# Substitutions at the interface between a minibinder and CinA

A leucine on a target helix lay at the center of the modelled site, surrounded by side chains from three binder strands. The target was damage-inducible protein CinA from a Flavobacteriales bacterium, possibly a single domain of it, and the binder was a 73-residue minibinder.

Target sequence: MKILPKDLSKILLENKFTISVAESCSAGGISSCICSVPGSSTYFLGGIVAYSNLSKQRDLGVREEDIKKFSEVSDVVAKQMSLGVKRKFNSDFSISTTGYSGPDGLDVGKVFISISNPLETVVKKYDFKGSRQEITNQIIETSLQNLISEIKLFIFSNK

Starting design: MKAYKVYVLDKDKDEMSKKEFDDAEEAYDYIIEVFEKNPNRTIWKKENGGSKPSQVFDTKEEVEEDLEEYLNA

Backbone model:
Amino acid sequence: MKILPKDLSKILLENKFTISVAESCSAGGISSCICSVPGSSTYFLGGIVAYSNLSKQRDLGVREEDIKKFSEVSDVVAKQMSLGVKRKFNSDFSISTTGYSGPDGLDVGKVFISISNPLETVVKKYDFKGSRQEITNQIIETSLQNLISEIKLFIFSNK
Amino acid sequence: MKAYKVYVLDKDKDEMSKKEFDDAEEAYDYIIEVFEKNPNRTIWKKENGGSKPSQVFDTKEEVEEDLEEYLNA
Repeated sequence: MKILPKDLSKILLENKFTISVAESCSAGGISSCICSVPGSSTYFLGGIVAYSNLSKQRDLGVREEDIKKFSEVSDVVAKQMSLGVKRKFNSDFSISTTGYSGPDGLDVGKVFISISNPLETVVKKYDFKGSRQEITNQIIETSLQNLISEIKLFIFSNK
Repeated sequence: MKAYKVYVLDKDKDEMSKKEFDDAEEAYDYIIEVFEKNPNRTIWKKENGGSKPSQVFDTKEEVEEDLEEYLNA
């Protein structure tokens, strides 16, 4: 975990890219890890903890009809969240998380992580296992890993 | 211009490569081979001019599931 925010910092600084974050189930944990690196305000433009459906709609522009049709825990909503926060902060990249951390309910561990680059968006679905805290930690770690990998691949593809 | 671009990140060496293919099955075969040689990869598969969004794979199992969907479509 500790090395991932530093690796992300290096890639973003070297390429002068910026990022923003929209967090539901990760509850600000991704933002906190990013901010743990001194100087992160250079590339981290901000984030939204969109912990209710109203905040997803009001603050990120998620469509109410898509929440009703697909659920707030869906690839459609995750994509709207990452595009919404990218637009709100005018960042080069963004990431969003939406899912069920448990311990109660159905589909515990079902999580969508969406990463938007300057040209397109990729959404991935996960089925994490464990306690509420273990699932949350997996979401945060996977999100940072995916950001690093997908930014590297984006940079390489544009050379 | 080839129909598919496959970008590979080798996470052990921090090295990246690109390979292009004329058809989807060639691209899938290559991606599976990459994961079989070393699972510590991230792969970005892009279709040139296609309507299908780009895909990112982190495991062989993810590629195999996507291939199964492709073959059954």

That leucine, target L153, shared its helical surface with S149, E150, K152, F156 and S157, while target E120, V122 and K124 lined a neighboring loop and strand. All structures and binding outcomes were predicted from models, and none was measured. Each variant was made from, and compared with, the working design, meaning the best design up to that point. Residues belong to the binder unless marked as the target's.

## K46E

K46, on the third strand, formed a salt bridge with target E120. Our calculations indicated that K46E disfavored complex formation. The glutamate placed a negative charge close to target E120, probably turning attraction into repulsion. The starting design was kept.

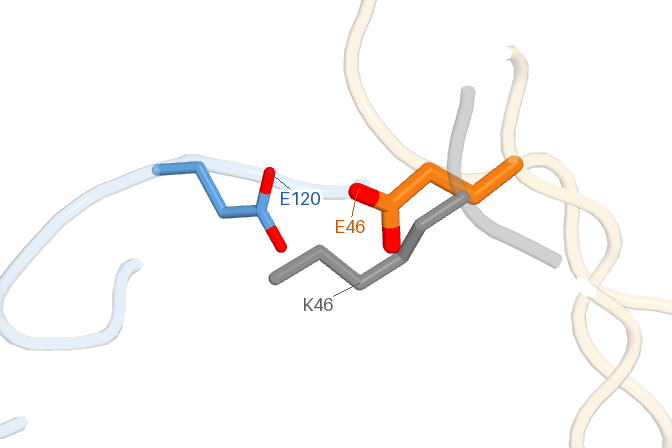
K46E beside target E120, with the old side chain in gray, the new one in orange and the target residue in blue. Here and below, any dashes link polar atoms that lie close in one sampled model; the text counts only contacts that most of the models share.

## K18M

K18, on the second strand, only grazed target F156. The K18M variant was predicted to show stronger binding and became the working design. M18 rested against target F156, plausibly because an uncharged, flexible side chain suited the aromatic ring. Nearby contacts also shifted, with W44 gaining a hydrogen bond to target E150 while L9 and T42 lost contact with target L153.

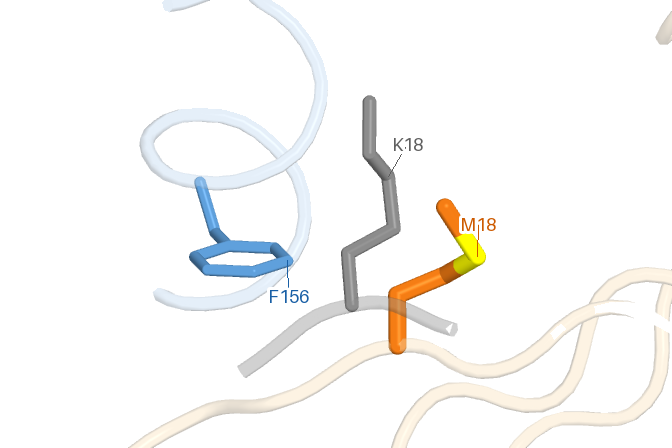
K18M with target F156.

## R41T+W44Q+N48I

W44, on the third strand, lay against target S149, E150 and L153 and hydrogen-bonded to that glutamate. Neither R41 on the same strand nor the loop residue N48 had a lasting target contact. The R41T+W44Q+N48I variant bound more tightly in the predictions, and all three substitutions were carried forward.

Q44 packed only against target L153, and T41 and I48 made no lasting contact. L9 and T42 regained target L153, although Y7 and M16 lost it and M18 left target F156. A slimmer residue 44 may have let the sheet settle differently, but this variant did not isolate its effect.

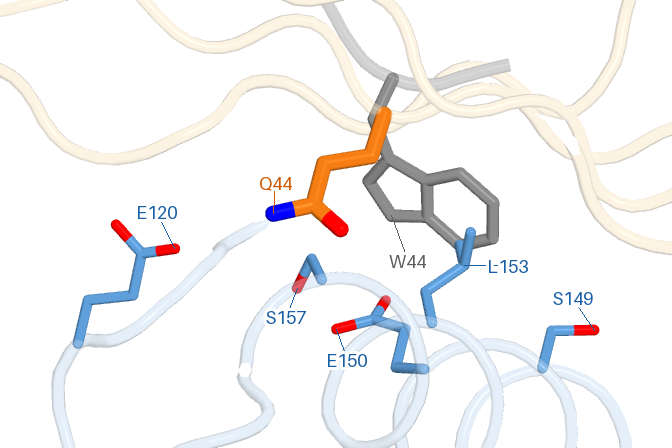
W44Q with target E120, S149, E150, L153 and S157.

## K11G+M16Q

The loop residue K11 brushed target S149, and M16, on the second strand, leaned on target K152 and F156. Upon K11G+M16Q, the complex was predicted to form far less readily. No reliable binding arrangement emerged. Loss of nonpolar packing at position 16 or a looser glycine loop could have been responsible.

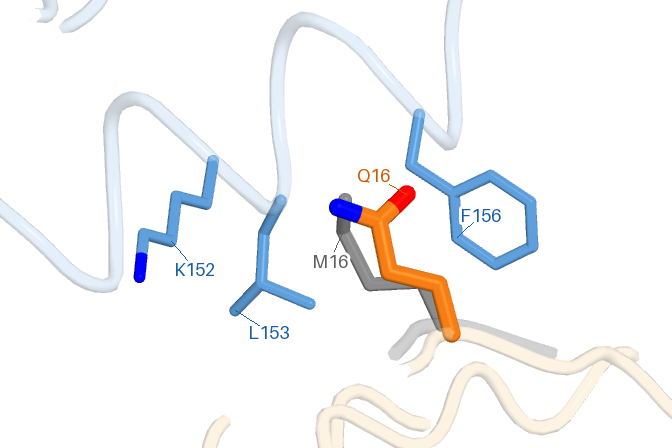
M16Q with target K152, L153 and F156.

## S54T+D58H

Both positions lay in loops. S54 hydrogen-bonded to target E120, partly through the backbone, and D58 formed a salt bridge with target K124. Our calculations indicated that S54T+D58H favored complex formation, and the pair entered the working design.

T54 preserved the serine's bonds. H58 packed against target K124, N146 and E150 and hydrogen-bonded to the asparagine and glutamate. Elsewhere, Q44 gained a hydrogen bond to target S157, and M16 recovered target L153. The histidine ring, linking the target's strand and helix, seemed the likelier contributor, although the substitutions were not tested separately.

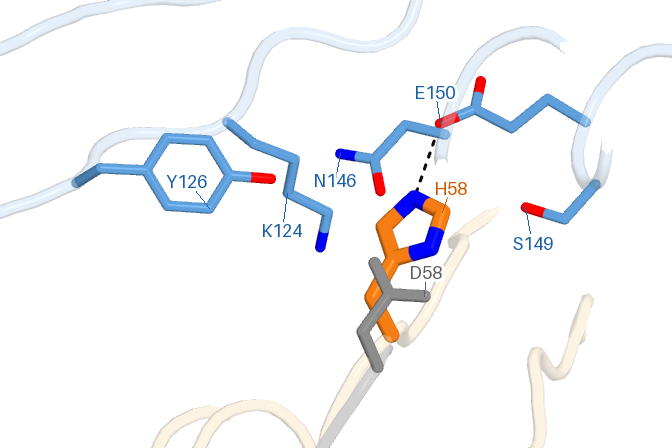
D58H with target K124, Y126, N146, S149 and E150.

## S17K+Q44L+H58E

S17, on the second strand, scarcely reached target F156. Q44 contacted target L153 and S157, and H58 engaged target K124, N146 and E150. The S17K+Q44L+H58E variant was predicted to show much weaker binding than the working design.

K17 stayed peripheral, and L44 kept target L153 but lost the hydrogen bond. E58 made only glancing contacts. Losing the histidine's interactions and placing an acid near target E150 probably hurt, though the other substitutions may have shared the cost.

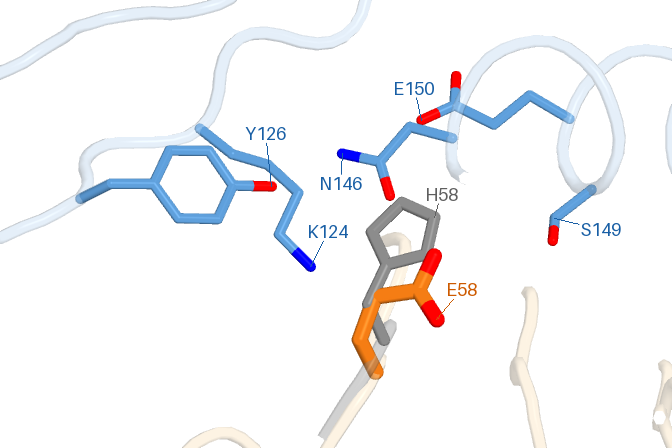
H58E with target K124, Y126, N146, S149 and E150.

## L9I+V56I

L9, on the first strand, packed against target S149, K152 and L153. V56, on the fourth, met target V122 and E150 and made a backbone hydrogen bond to target K124. As modelled, the L9I+V56I variant bound far less tightly.

I9 reached only target L153. I56 kept the backbone bond and target V122 but traded packing on target E150 for K124, and T42 lost its hold on the target helix. Because both substitutions preserved hydrophobicity, altered shape at one or both sites was the likely cause.

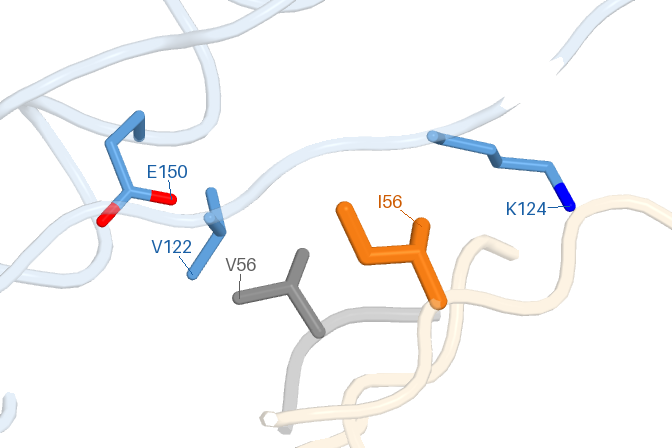
V56I with target V122, K124 and E150.

## D14F

D14, on the second strand, formed a salt bridge with target K152. Upon D14F, the complex formed much less readily in the calculations. The binder could not be placed with confidence. Phenylalanine cannot form a salt bridge, so the result suggested that this charge pair helped anchor the binder.

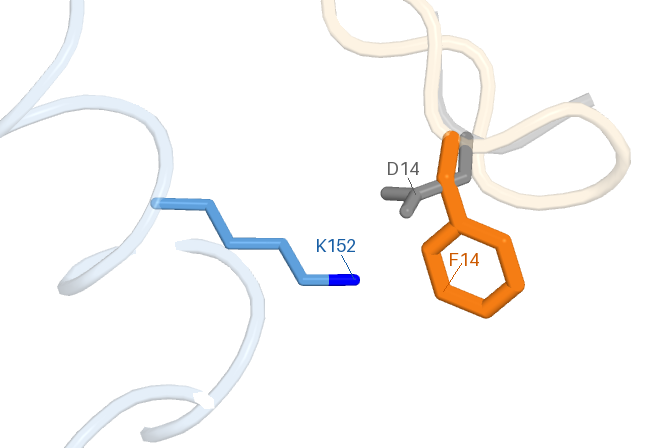
D14F with target K152, the variant laid onto the earlier design's pose.

## Q44V

Q44 rested on target L153 and hydrogen-bonded to target S157. Our calculations indicated that Q44V strongly disfavored complex formation. The binder adopted a different pose, with V44 against target P118, L119 and F154. A short, β-branched side chain may have lacked the reach to support the earlier arrangement.

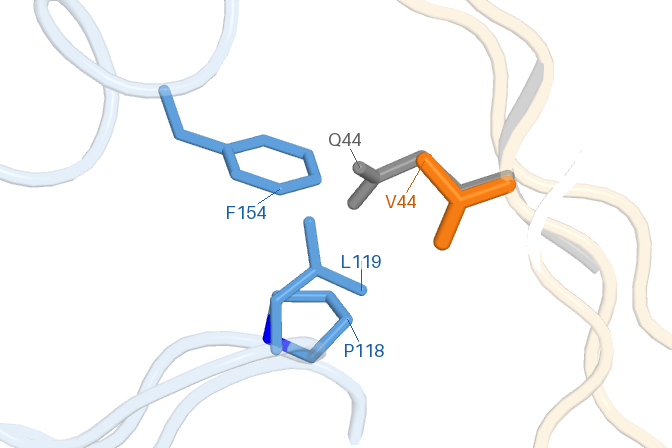
Q44V with target P118, L119 and F154, the old binder laid onto the new pose.

## Q44W

Q44W restored the starting tryptophan in place of the glutamine that touched target L153 and S157. This variant was predicted to show far weaker binding than the working design. W44 spread across target E150, L153, F154 and S157 but lacked the hydrogen bond. The broader contact did not explain the loss, though the rigid ring may have been too bulky in this background.

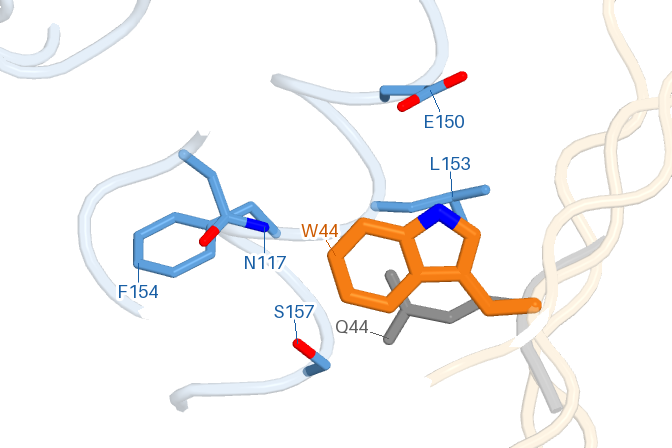
Q44W with target N117, E150, L153, F154 and S157.

## P53N+T54Y+V56T

The loop residue P53 skimmed target E120, to which T54 hydrogen-bonded, and V56 sat against target V122 and E150. The P53N+T54Y+V56T variant was computed to bind less tightly.

N53 remained marginal. Y54 hydrogen-bonded to target N117 and merely packed against target E120, while T56 kept the valine's contacts and Q44 lost target L153. The lost bonds at position 54, or a hydroxyl beside nonpolar target V122, could have accounted for the decline.

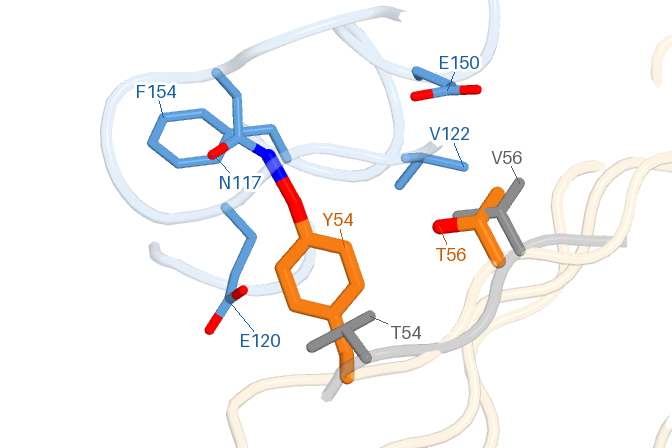
V56T and T54Y with target N117, E120, V122, E150 and F154.

## E62M

E62, on the second helix, packed against target K124 and formed a salt bridge with it. Upon E62M, the complex was predicted to form about as readily, and E62 was retained. M62 lay against target K124 and Y126, while H58 lost its packing on that lysine. The new nonpolar contact may have offset the missing charge pair.

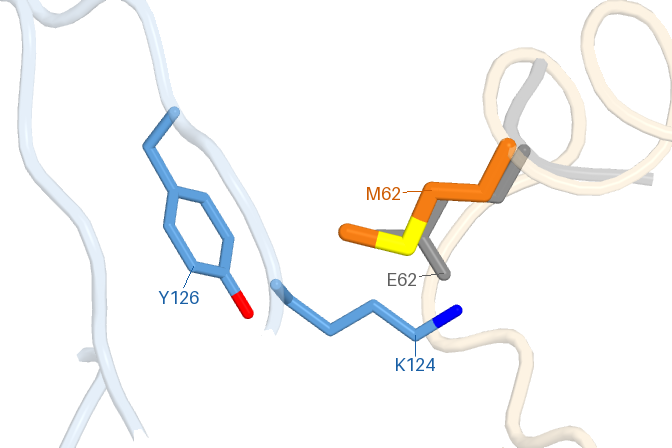
E62M with target K124 and Y126.

## Q44M

Q44M replaced the glutamine contacting target L153 and S157 with a nonpolar residue of similar length. Our calculations indicated that it was roughly neutral toward complex formation, so Q44 stayed. M44 kept target L153 without the hydrogen bond. Taken with valine and tryptophan, this suggested that a slender, flexible shape mattered more here than polarity.

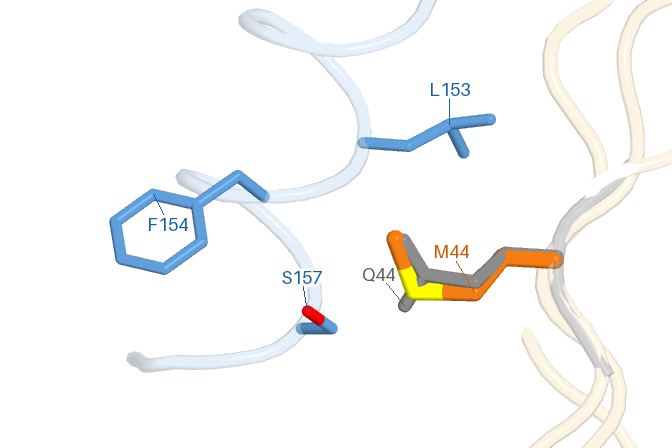
Q44M with target L153, F154 and S157.

## L9S

L9 nestled among target S149, K152 and L153. The L9S variant was predicted to show much weaker binding. Modelling gave no dependable pose, presumably because a small polar serine could not replace the leucine's packing at the center of the site.

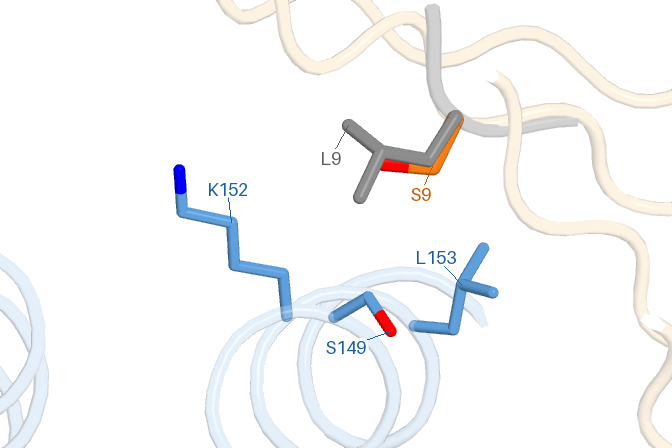
L9S with target S149, K152 and L153, the variant laid onto the earlier design's pose.

## L9F+F57L

L9 contacted target S149, K152 and L153, whereas F57, on the fourth strand, hardly met target K124. In the predictions, the L9F+F57L variant bound less tightly.

F9 kept the leucine's partners and L57 remained peripheral, but M16 lost target L153. The larger ring may have crowded M16, although an effect of F57L on the binder's own packing could not be excluded.

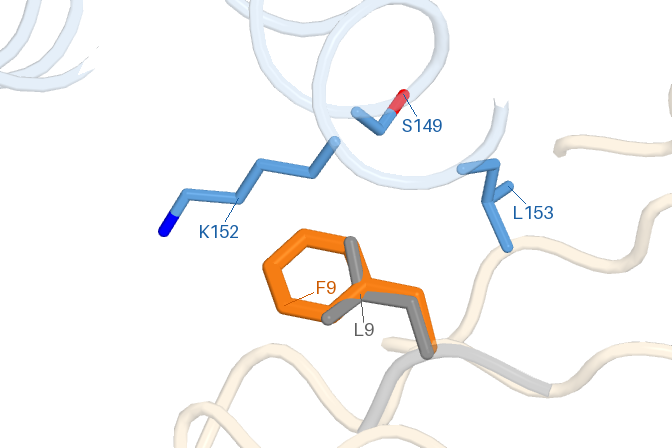
L9F with target S149, K152 and L153.

## P53A

P53 made only slight contact with target E120. Upon P53A, the modelled complex formed about as readily, and the working design was unchanged. A53 was similarly peripheral, suggesting that the proline ring contributed little to the interface.

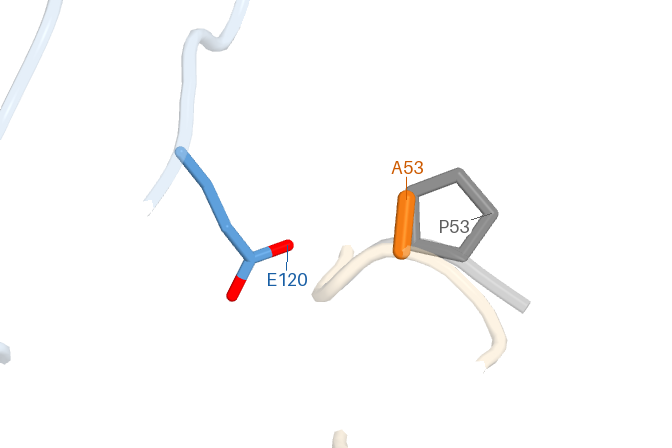
P53A with target E120.

## H58N

H58 packed against target K124, N146 and E150, with hydrogen bonds to target N146 and E150. Our calculations indicated that H58N disfavored complex formation. N58 only brushed target K124, Y126 and N146, and the hydrogen bonds from T42 to target S149 and from Q44 to target S157 disappeared. Although polar, asparagine was probably too small to span the space that histidine occupied.

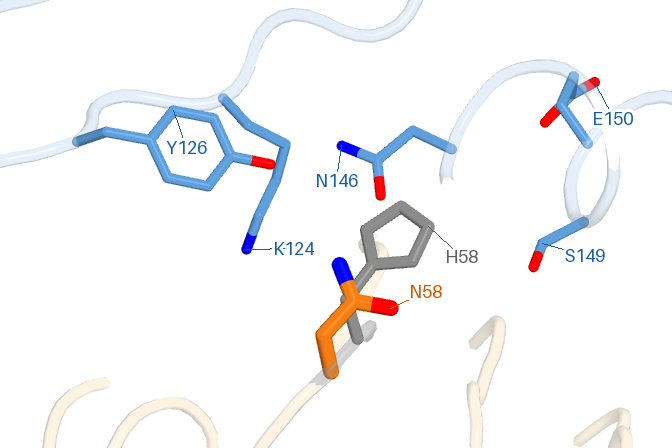
H58N with target K124, Y126, N146, S149 and E150.

## K18M+R41T+W44Q+N48I+S54T+D58H

The best design overall carried these six substitutions. It was predicted to bind far better than the starting design, and its interface was modelled with confidence.

Final design: MKAYKVYVLDKDKDEMSMKEFDDAEEAYDYIIEVFEKNPNTTIQKKEIGGSKPTQVFHTKEEVEEDLEEYLNA

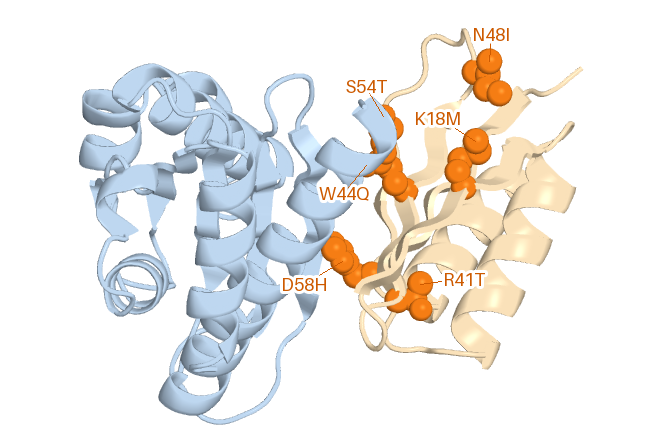
The whole final complex, with the target in pale blue, the binder in pale orange and side chains that differ from the start as orange spheres.

Along the target helix, the predictions favored a nonpolar patch of Y7, L9 and M16 around target L153 and F156. T42 hydrogen-bonded to target S149 beside it, and an acid at position 14 paired with target K152. Position 44 did best with a medium-length, flexible side chain, either glutamine or methionine.

Along the target's loop and strand, the favored design had a small hydroxyl residue at position 54 for target E120, valine at 56 against target V122, and histidine at 58 reaching target N146 and E150. Positions 53 and 62 tolerated alanine and methionine, respectively. Lysine was preferred to glutamate at 46, although in the final model it hydrogen-bonded to target S157 instead of pairing with target E120.

The predictions argued against an acid facing target E120, removal of the charge at 14, valine or tryptophan at 44, serine at 9 and asparagine at 58. Combined substitutions also cautioned, less directly, against reshaping L9 or V56 and against making position 16 polar.